The site on this putative pre-16S rRNA nuclease from Flavobacteriales mixes two kinds of chemistry. Helices, strands and loops present leucines, phenylalanines and a methionine among acidic and other polar groups. A binder has to cover the greasy side chains while making up for any water it strips from their polar neighbours. All structures and changes in binding described here come from computation, not experiment.

Target: MHSKTMWIGLDPGLRRTGLAESDAQGFMTFPVASLATADLARELTTRYGDGSSLHGVALGDPQRLDGGISHGAAARDVVAKVLAALWPEVTVHLVDERLTSKLAAQGAALLGRSKAVKKDKGQLDAAAASLILENFLMQKR

Starting binder: VSEVARRLKNPEEVREVQQRSRDTFLRALERLARGDDGDSEENERIAEEALRLWQEMYEAYRAL

Folding the sequences together gives this model.
Amino acid sequence: MHSKTMWIGLDPGLRRTGLAESDAQGFMTFPVASLATADLARELTTRYGDGSSLHGVALGDPQRLDGGISHGAAARDVVAKVLAALWPEVTVHLVDERLTSKLAAQGAALLGRSKAVKKDKGQLDAAAASLILENFLMQKR
Amino acid sequence: VSEVARRLKNPEEVREVQQRSRDTFLRALERLARGDDGDSEENERIAEEALRLWQEMYEAYRAL
Repeated sequence: MHSKTMWIGLDPGLRRTGLAESDAQGFMTFPVASLATADLARELTTRYGDGSSLHGVALGDPQRLDGGISHGAAARDVVAKVLAALWPEVTVHLVDERLTSKLAAQGAALLGRSKAVKKDKGQLDAAAASLILENFLMQKR
Repeated sequence: VSEVARRLKNPEEVREVQQRSRDTFLRALERLARGDDGDSEENERIAEEALRLWQEMYEAYRAL
């Protein structure tokens, strides 16, 4: 029997999914990793087991921008299906990605021009997940 | 661990530094995306340092 130790946040992508964690009280959020979406079930199991230690998951939701079909909506659905299969008892909260969409657009614009973005693309993915989780936790306060 | 991280004494200070580092990183990215003149090397340096400090705050928090 385990107490809850954190929230996690996910920034869904078709190729990569950003991961962030909180402390047990939801006071701070931390960028953790960029995971290959194809390996997501394995990576999450390695880190969190059956998910019983998680308060919940904040999952980015890009559909709230314009209602059209997008790659972001497909990525969210892929990741949501993984979570439902992996952790059927863990609550998944959809979180508006409008702020993190700005970060993604800025990162994409810089890929050919910035050594920081090229070098640390995985850290950028994890940072976006941290913003998603922070936004969710700010709403719960 | 940086000199900034070593001076932090409580969770509120760690959170404040993390938030400032995040904001600095985002501002540097915005400047790089706009292509504001010849300051790109300085803004890249600022972005790298800010991101590193943002991520370092996890370890600083755990050290408390």

The 64-residue helical minibinder meets the target with its second and third helices. Each design is made from the best so far, the incumbent, and compared with it. Substitutions are always in the binder.

## Design 1

Gln18Leu, Phe25Leu and Tyr58His together are predicted to weaken binding. In the incumbent, Gln18 hydrogen-bonds to the backbone of target Thr29, Phe25 lies against target Leu103 and Leu124, and Tyr58 against target Phe30. The variant has no reliable pose. Smaller side chains at 25 and 58 may cover less nonpolar surface, but the effects cannot be separated.

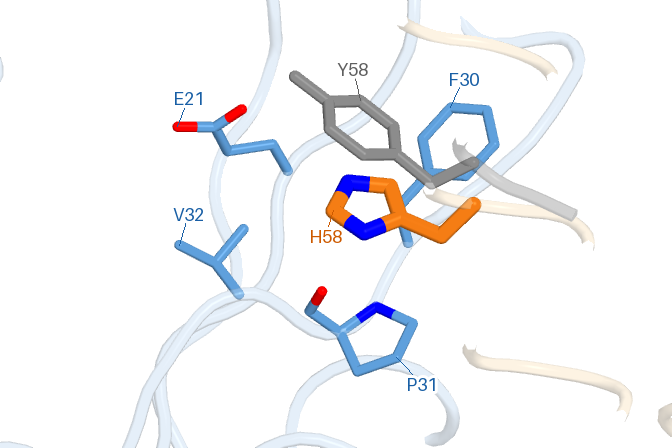
Tyr58His near target Glu21, Phe30, Pro31 and Val32, with the old side chain gray, the new one orange and target residues blue. The close-ups each come from a single predicted structure, whose polar contacts are dashed; the text goes by what most predictions agree on, which may be fewer bonds.

## Design 2

Tyr61Leu alone weakens predicted binding. The tyrosine rests on target Asp23, Met28 and Phe30 and hydrogen-bonds to the aspartate. Leucine offers neither the broad ring nor the hydroxyl, which may be why no dependable pose emerges. The starting binder stays.

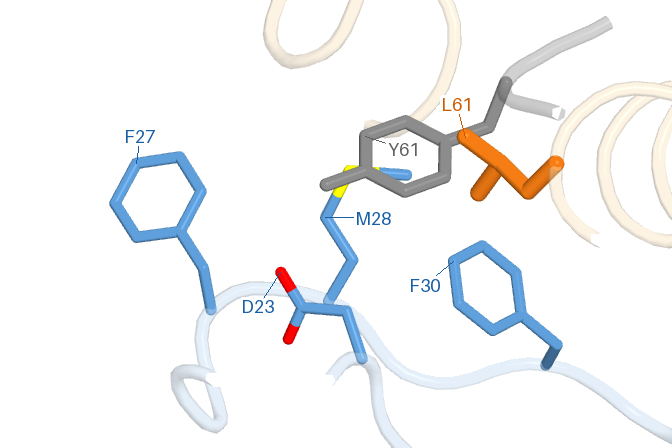
Tyr61Leu beside target Asp23, Phe27, Met28 and Phe30.

## Design 3

Gln55His with Ala60Val is predicted to strengthen binding greatly. Gln55 already touches and hydrogen-bonds to target Gln123; histidine bonds to that residue's backbone and also reaches target Pro31. Elsewhere, binder Tyr58 gains a hydrogen bond to target Glu21, while Tyr61 loses its bond to Asp23. Val60 makes no steady target contact, so histidine is the likelier contributor, though it is not tested alone. Both carry forward.

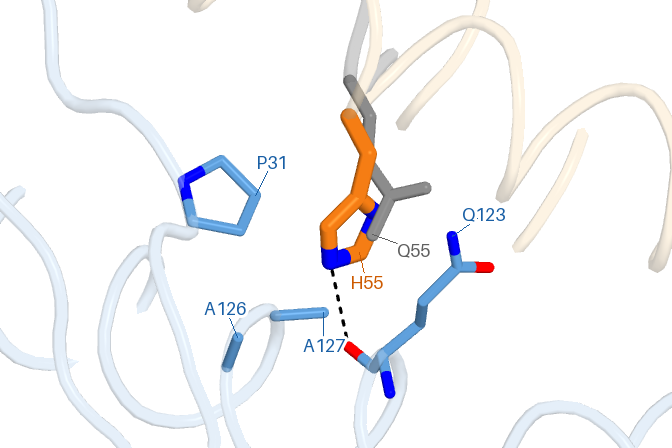
Gln55His with target Pro31, Gln123, Ala126 and Ala127.

## Design 4

Predicted binding strengthens with Leu29Ala. The leucine touches target Gln106, Gly107 and Leu110, whereas alanine sits against Ala104 and Gly107. Binder Glu30 now hydrogen-bonds to target Ser101 and leans on Leu103, and binder Phe25 reaches target Leu111. A methyl group facing glycine plausibly lets the helices settle together differently. This becomes the incumbent.

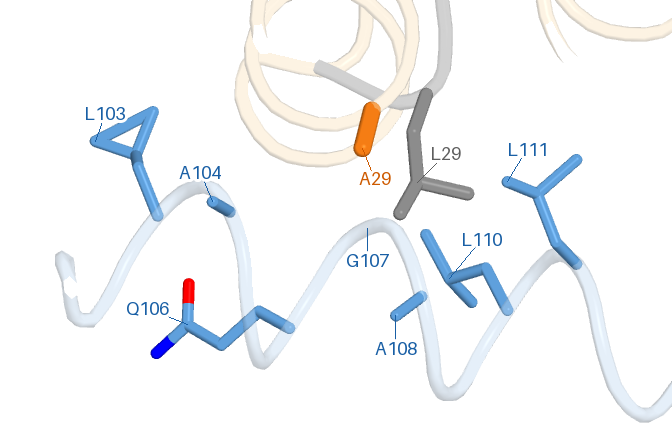
Leu29Ala against the target stretch from Leu103 to Leu111.

## Design 5

Combining Gln18Thr, Phe25Tyr and Arg52Gln is predicted to weaken binding sharply. In the incumbent, Gln18 bonds to the backbone of target Thr29, Phe25 contacts target Leu111 and Leu124, and Arg52 only grazes target Gln123. The variant cannot be placed with confidence, and the old contacts do not single out a cause.

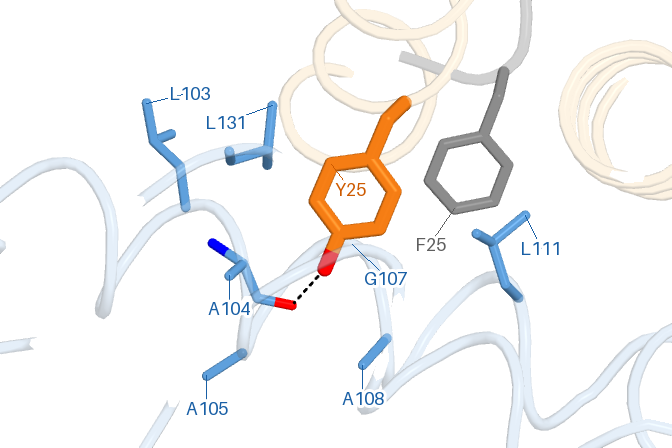
Phe25Tyr among target Leu103, Gly107, Ala108, Leu111 and Leu131.

## Design 6

Phe25Leu and Glu44Pro bring a large predicted weakening. They replace the ring lying on target Leu111 and Leu124 and the glutamate lying on Leu111 and Ser114, and no trustworthy pose results. Proline lacks a backbone NH and could distort the third helix, though the lost ring may matter as well.

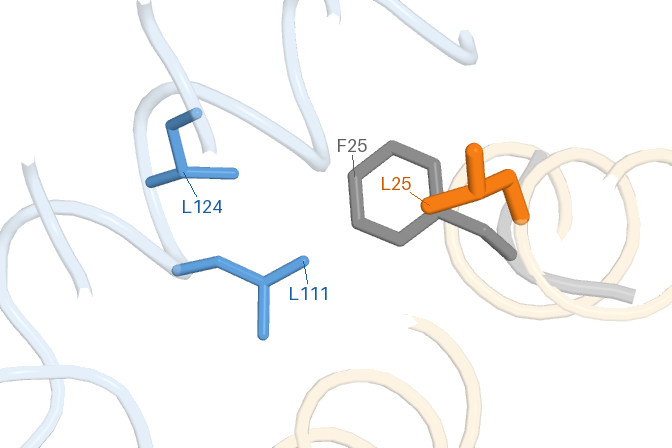
Phe25Leu, laid onto the earlier design's pose, with target Leu111 and Leu124.

## Design 7

With Gln18Thr, His55Ser and Tyr58Phe, binding is predicted to be far weaker. The original residues all make hydrogen bonds: Gln18 and His55 to the target backbone at Thr29 and Gln123, and Tyr58 to the target's Glu21. Phenylalanine could still cover target Phe30 and Val32 but has no hydroxyl for the carboxylate. The variant's pose is too uncertain to read.

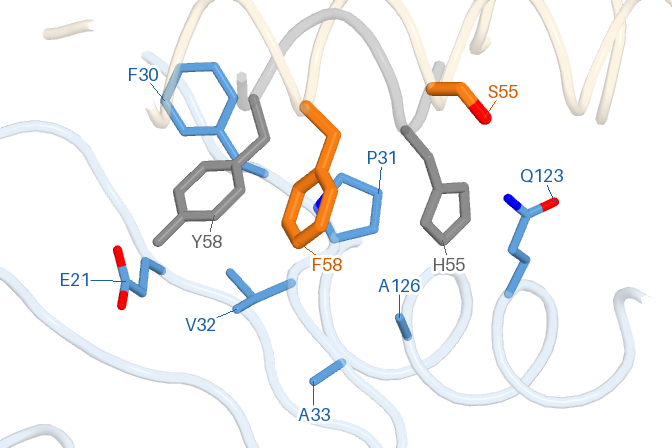
Tyr58Phe and His55Ser, laid onto the earlier design's pose, near target Glu21, Phe30, Pro31, Val32 and Gln123.

## Design 8

Val1Leu, Gln18Thr and His55Ser are predicted to strengthen binding. Thr18 trades the backbone hydrogen bond for packing on target Met28 and Phe30, and binder Trp54 now bonds to the Thr29 backbone instead. Ser55 merely brushes target Pro31 and Gln123, binder Glu44 gains a bond to target Ser114, and Leu1 has no steady contact. All three are kept.

This design differs from design 7 only at positions 1 and 58. With position 1 off the interface, the comparison suggests that losing the Tyr58 hydroxyl caused that setback.

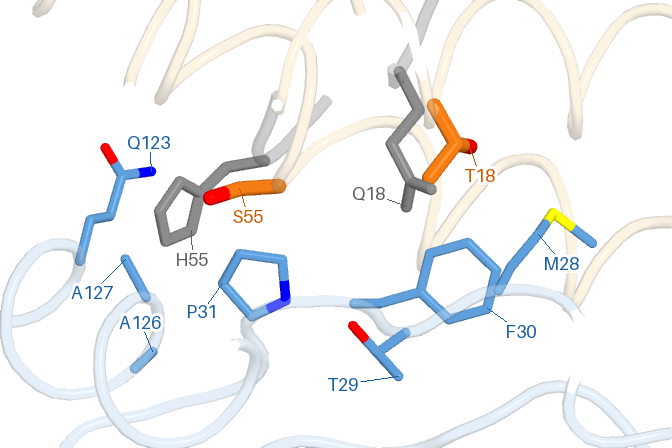
Gln18Thr and His55Ser with target Met28, Thr29, Phe30, Pro31 and Gln123.

## Design 9

Glu3Ala, Pro11Leu and Ser40Arg together strengthen predicted binding. Leu11 reaches target Met28, a suitably nonpolar partner that the proline does not steadily touch, and binder Ser55 now hydrogen-bonds to target Gln123. Positions 3 and 40 make no lasting contact before or after. The leucine is the most visible explanation, but credit belongs to the set, which carries forward.

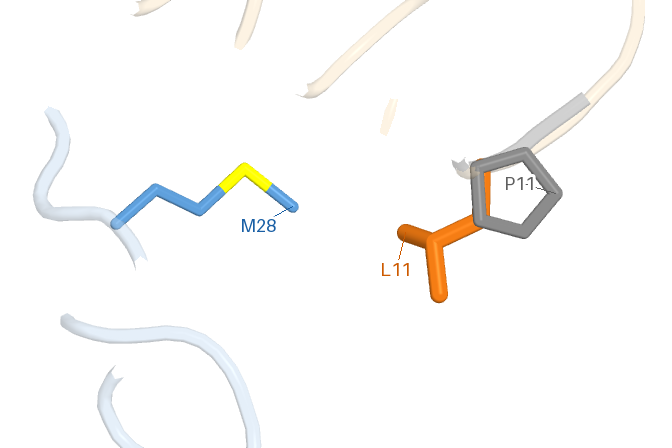
Pro11Leu next to target Met28.

## Design 10

Binding is predicted to weaken with Ala29Gln, Tyr58Trp and Tyr61Val, and the pose shifts. Gln29 contacts target Leu110 instead of Ala104 and Gly107, and binder Glu30 loses its hold on target Ser101, Leu103 and Ala104. Trp58 preserves the hydrogen bond to target Glu21 but leaves Val32. Val61 retains only target Met28, giving up Asp23, Phe30 and a bond to the Ala24 backbone. A new salt bridge from binder Arg62 to Glu21 apparently does not compensate.

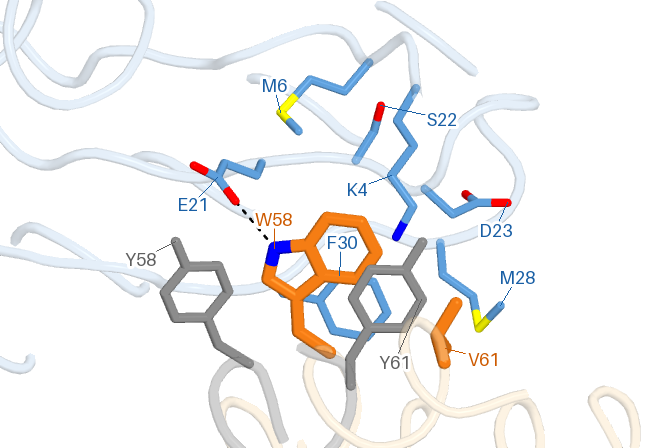
Tyr58Trp and Tyr61Val near target Glu21, Ser22, Asp23, Met28 and Phe30.

## Design 11

Glu30Pro, Tyr58Lys and Tyr61Trp are predicted to weaken binding severely. They remove the glutamate that bonds to target Ser101 and both tyrosines that cover target Phe30, and put proline into the second helix. Lysine might pair with target Glu21 but cannot reproduce a flat ring. With no credible pose, the blame cannot be divided.

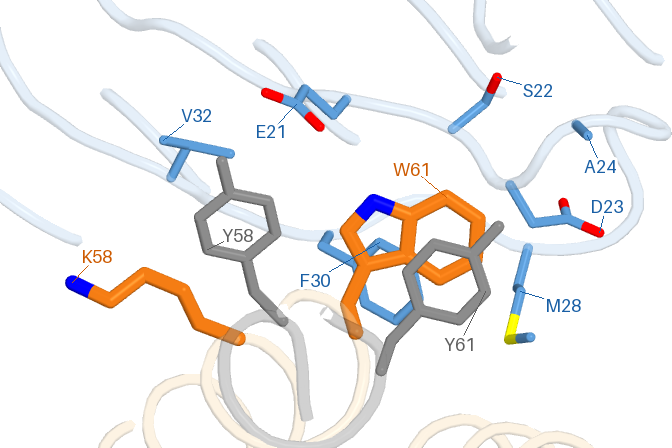
Tyr61Trp and Tyr58Lys, laid onto the earlier design's pose, near target Glu21, Asp23, Ala24, Met28, Phe30 and Val32.

## Design 12

Leu8Val with Phe25Tyr is predicted to strengthen binding. Tyr25 keeps the ring on target Leu124 and Ala127 but leaves Leu111, and no hydrogen bond appears for its hydroxyl. Position 8 stays off the interface. Binder Val14 picks up target Phe30, while Ala29 loses target Ala104. These contacts do not clearly explain the gain, but both substitutions are adopted.

Thr18 and Tyr25 now coexist comfortably, casting suspicion on Arg52Gln in design 5, although the background has also changed.

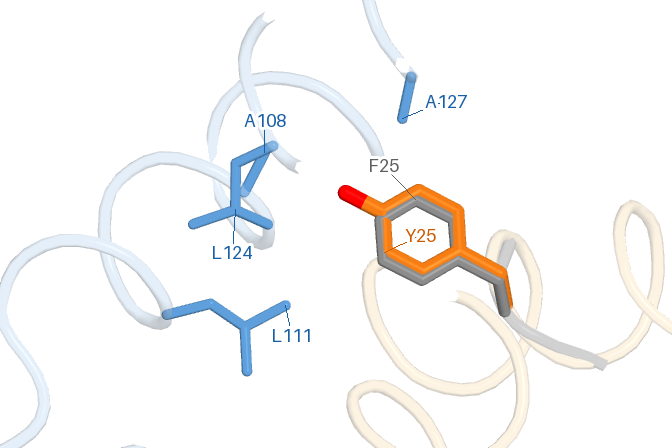
Phe25Tyr with target Ala108, Leu111, Leu124 and Ala127.

## Design 13

The pair Arg22Glu and Tyr25Val weakens predicted binding. Arg22 forms a salt bridge with target Glu134; its replacement touches target Leu131 but sets one negative charge near another. Val25 loses the ring's contacts with target Leu124 and Ala127, and binder Leu11 and Thr18 come away from target Met28. Charge repulsion and lost packing could both contribute.

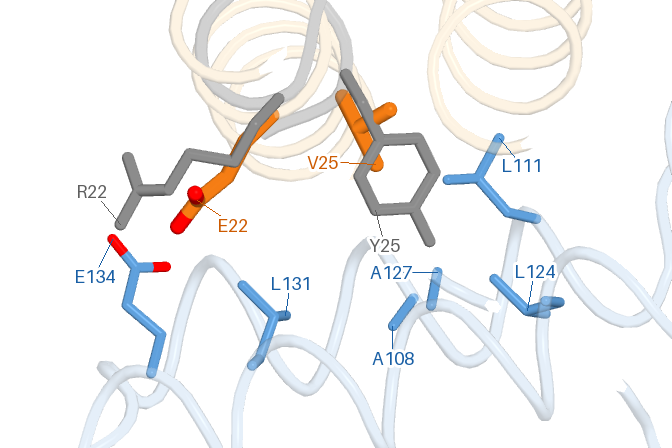
Arg22Glu and Tyr25Val near target Leu111, Leu124, Ala127, Leu131 and Glu134.

## Design 14

On its own, Leu51Gln is predicted to weaken binding. Glutamine keeps leucine's contacts with target Gln123 and Leu124, adds Ala127 and even hydrogen-bonds to the Gln123 backbone. However, binder Tyr25 loses target Leu124, and Thr18 loses target Met28 and Phe30. Burying an amide here probably costs more in desolvation and disturbed packing than the bond repays.

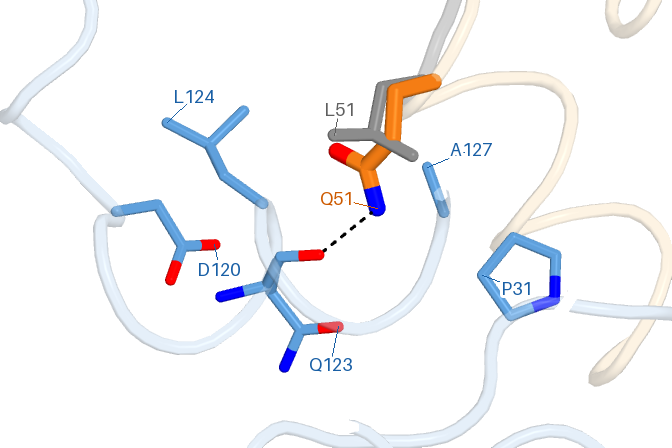
Leu51Gln among target Pro31, Asp120, Gln123, Leu124 and Ala127.

## Design 15

Glu44Tyr leaves predicted binding essentially unchanged. Glutamate touches target Leu111 and Val117 and hydrogen-bonds to Ser114, whereas tyrosine lies against Leu111, Ser114 and Ala116. Ring packing seems to offset the lost bond, and the incumbent stands.

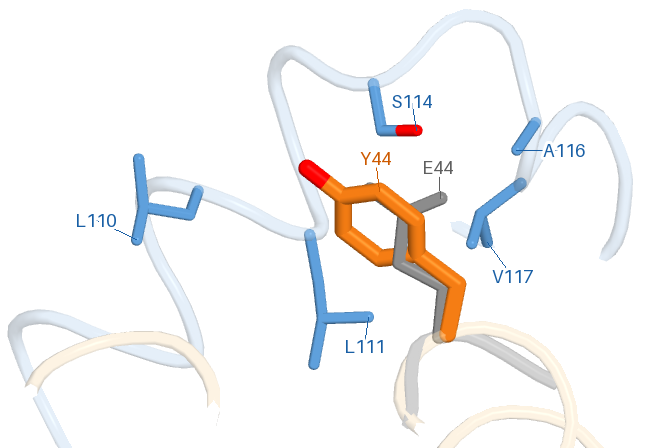
Glu44Tyr beside target Leu110, Leu111, Ser114, Ala116 and Val117.

## Design 16

Arg15Met and Ala29Leu make little difference to predicted binding. Methionine covers target Phe27 and Met28 just as arginine does. Leu29 extends beyond target Gly107 to Ala104, Ala108 and Leu111, but binder Leu32 and Ala47 lose Leu111, and Tyr25 loses target Leu124. Packing appears to be redistributed, so alanine's advantage in design 4 may depend on its surroundings. Neither substitution is kept.

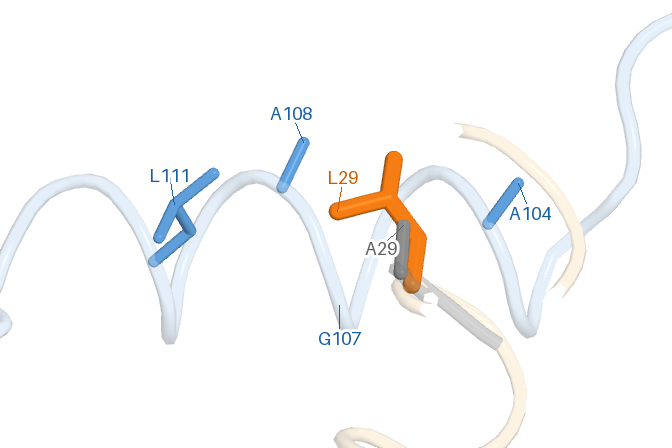
Ala29Leu against target Ala104, Gly107, Ala108 and Leu111.

## What the target wants

Design 12 is the best overall, with a confidently modelled interface and far stronger predicted binding than the start. It carries Val1Leu, Glu3Ala, Leu8Val, Pro11Leu, Gln18Thr, Phe25Tyr, Leu29Ala, Ser40Arg, Gln55Ser and Ala60Val.

Final binder: LSAVARRVKNLEEVREVTQRSRDTYLRAAERLARGDDGDREENERIAEEALRLWSEMYEVYRAL

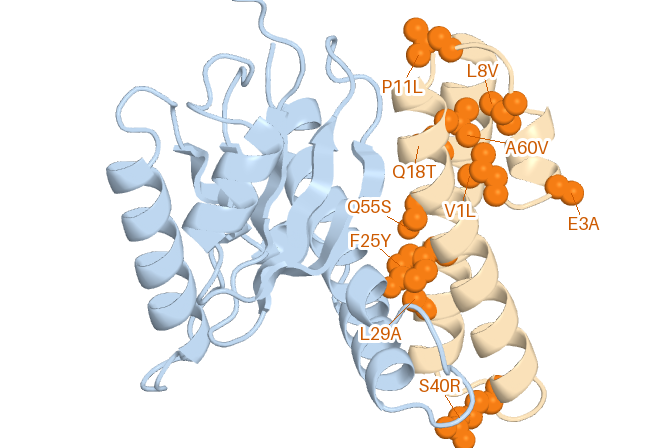
The whole final complex, with the target pale blue, the binder pale orange and side chains that differ from the start as orange spheres.

The predictions favor nonpolar cover for target Met28 and Phe30, supplied by binder Leu11, Val14, Thr18, Met57 and the tyrosines at 58 and 61. Position 58 appears to need a ring with a hydrogen-bond donor for target Glu21, and 61 prefers tyrosine to leucine. Binder Trp54 bridges the target's strand and helix, bonding to the Thr29 backbone while lying on Pro31, Ala127 and Leu131.

Against the target's helices, the models favor an aromatic ring at 25 and leucine at 51, both on Leu124. Alanine suffices at 29, opposite target Gly107, though leucine can be accommodated. The favored polar contacts pair binder Arg22 with target Glu134, Glu30 with Ser101, and Ser55 with Gln123. Positions 15 and 44 look more tolerant.

Avoid an amide at 51 and leucine at 61, each predicted to weaken binding on its own. Small aliphatic residues at 25, an acid at 22, phenylalanine at 58 and prolines at 30 or 44 also appear only in designs with weaker predicted binding, though always alongside other substitutions.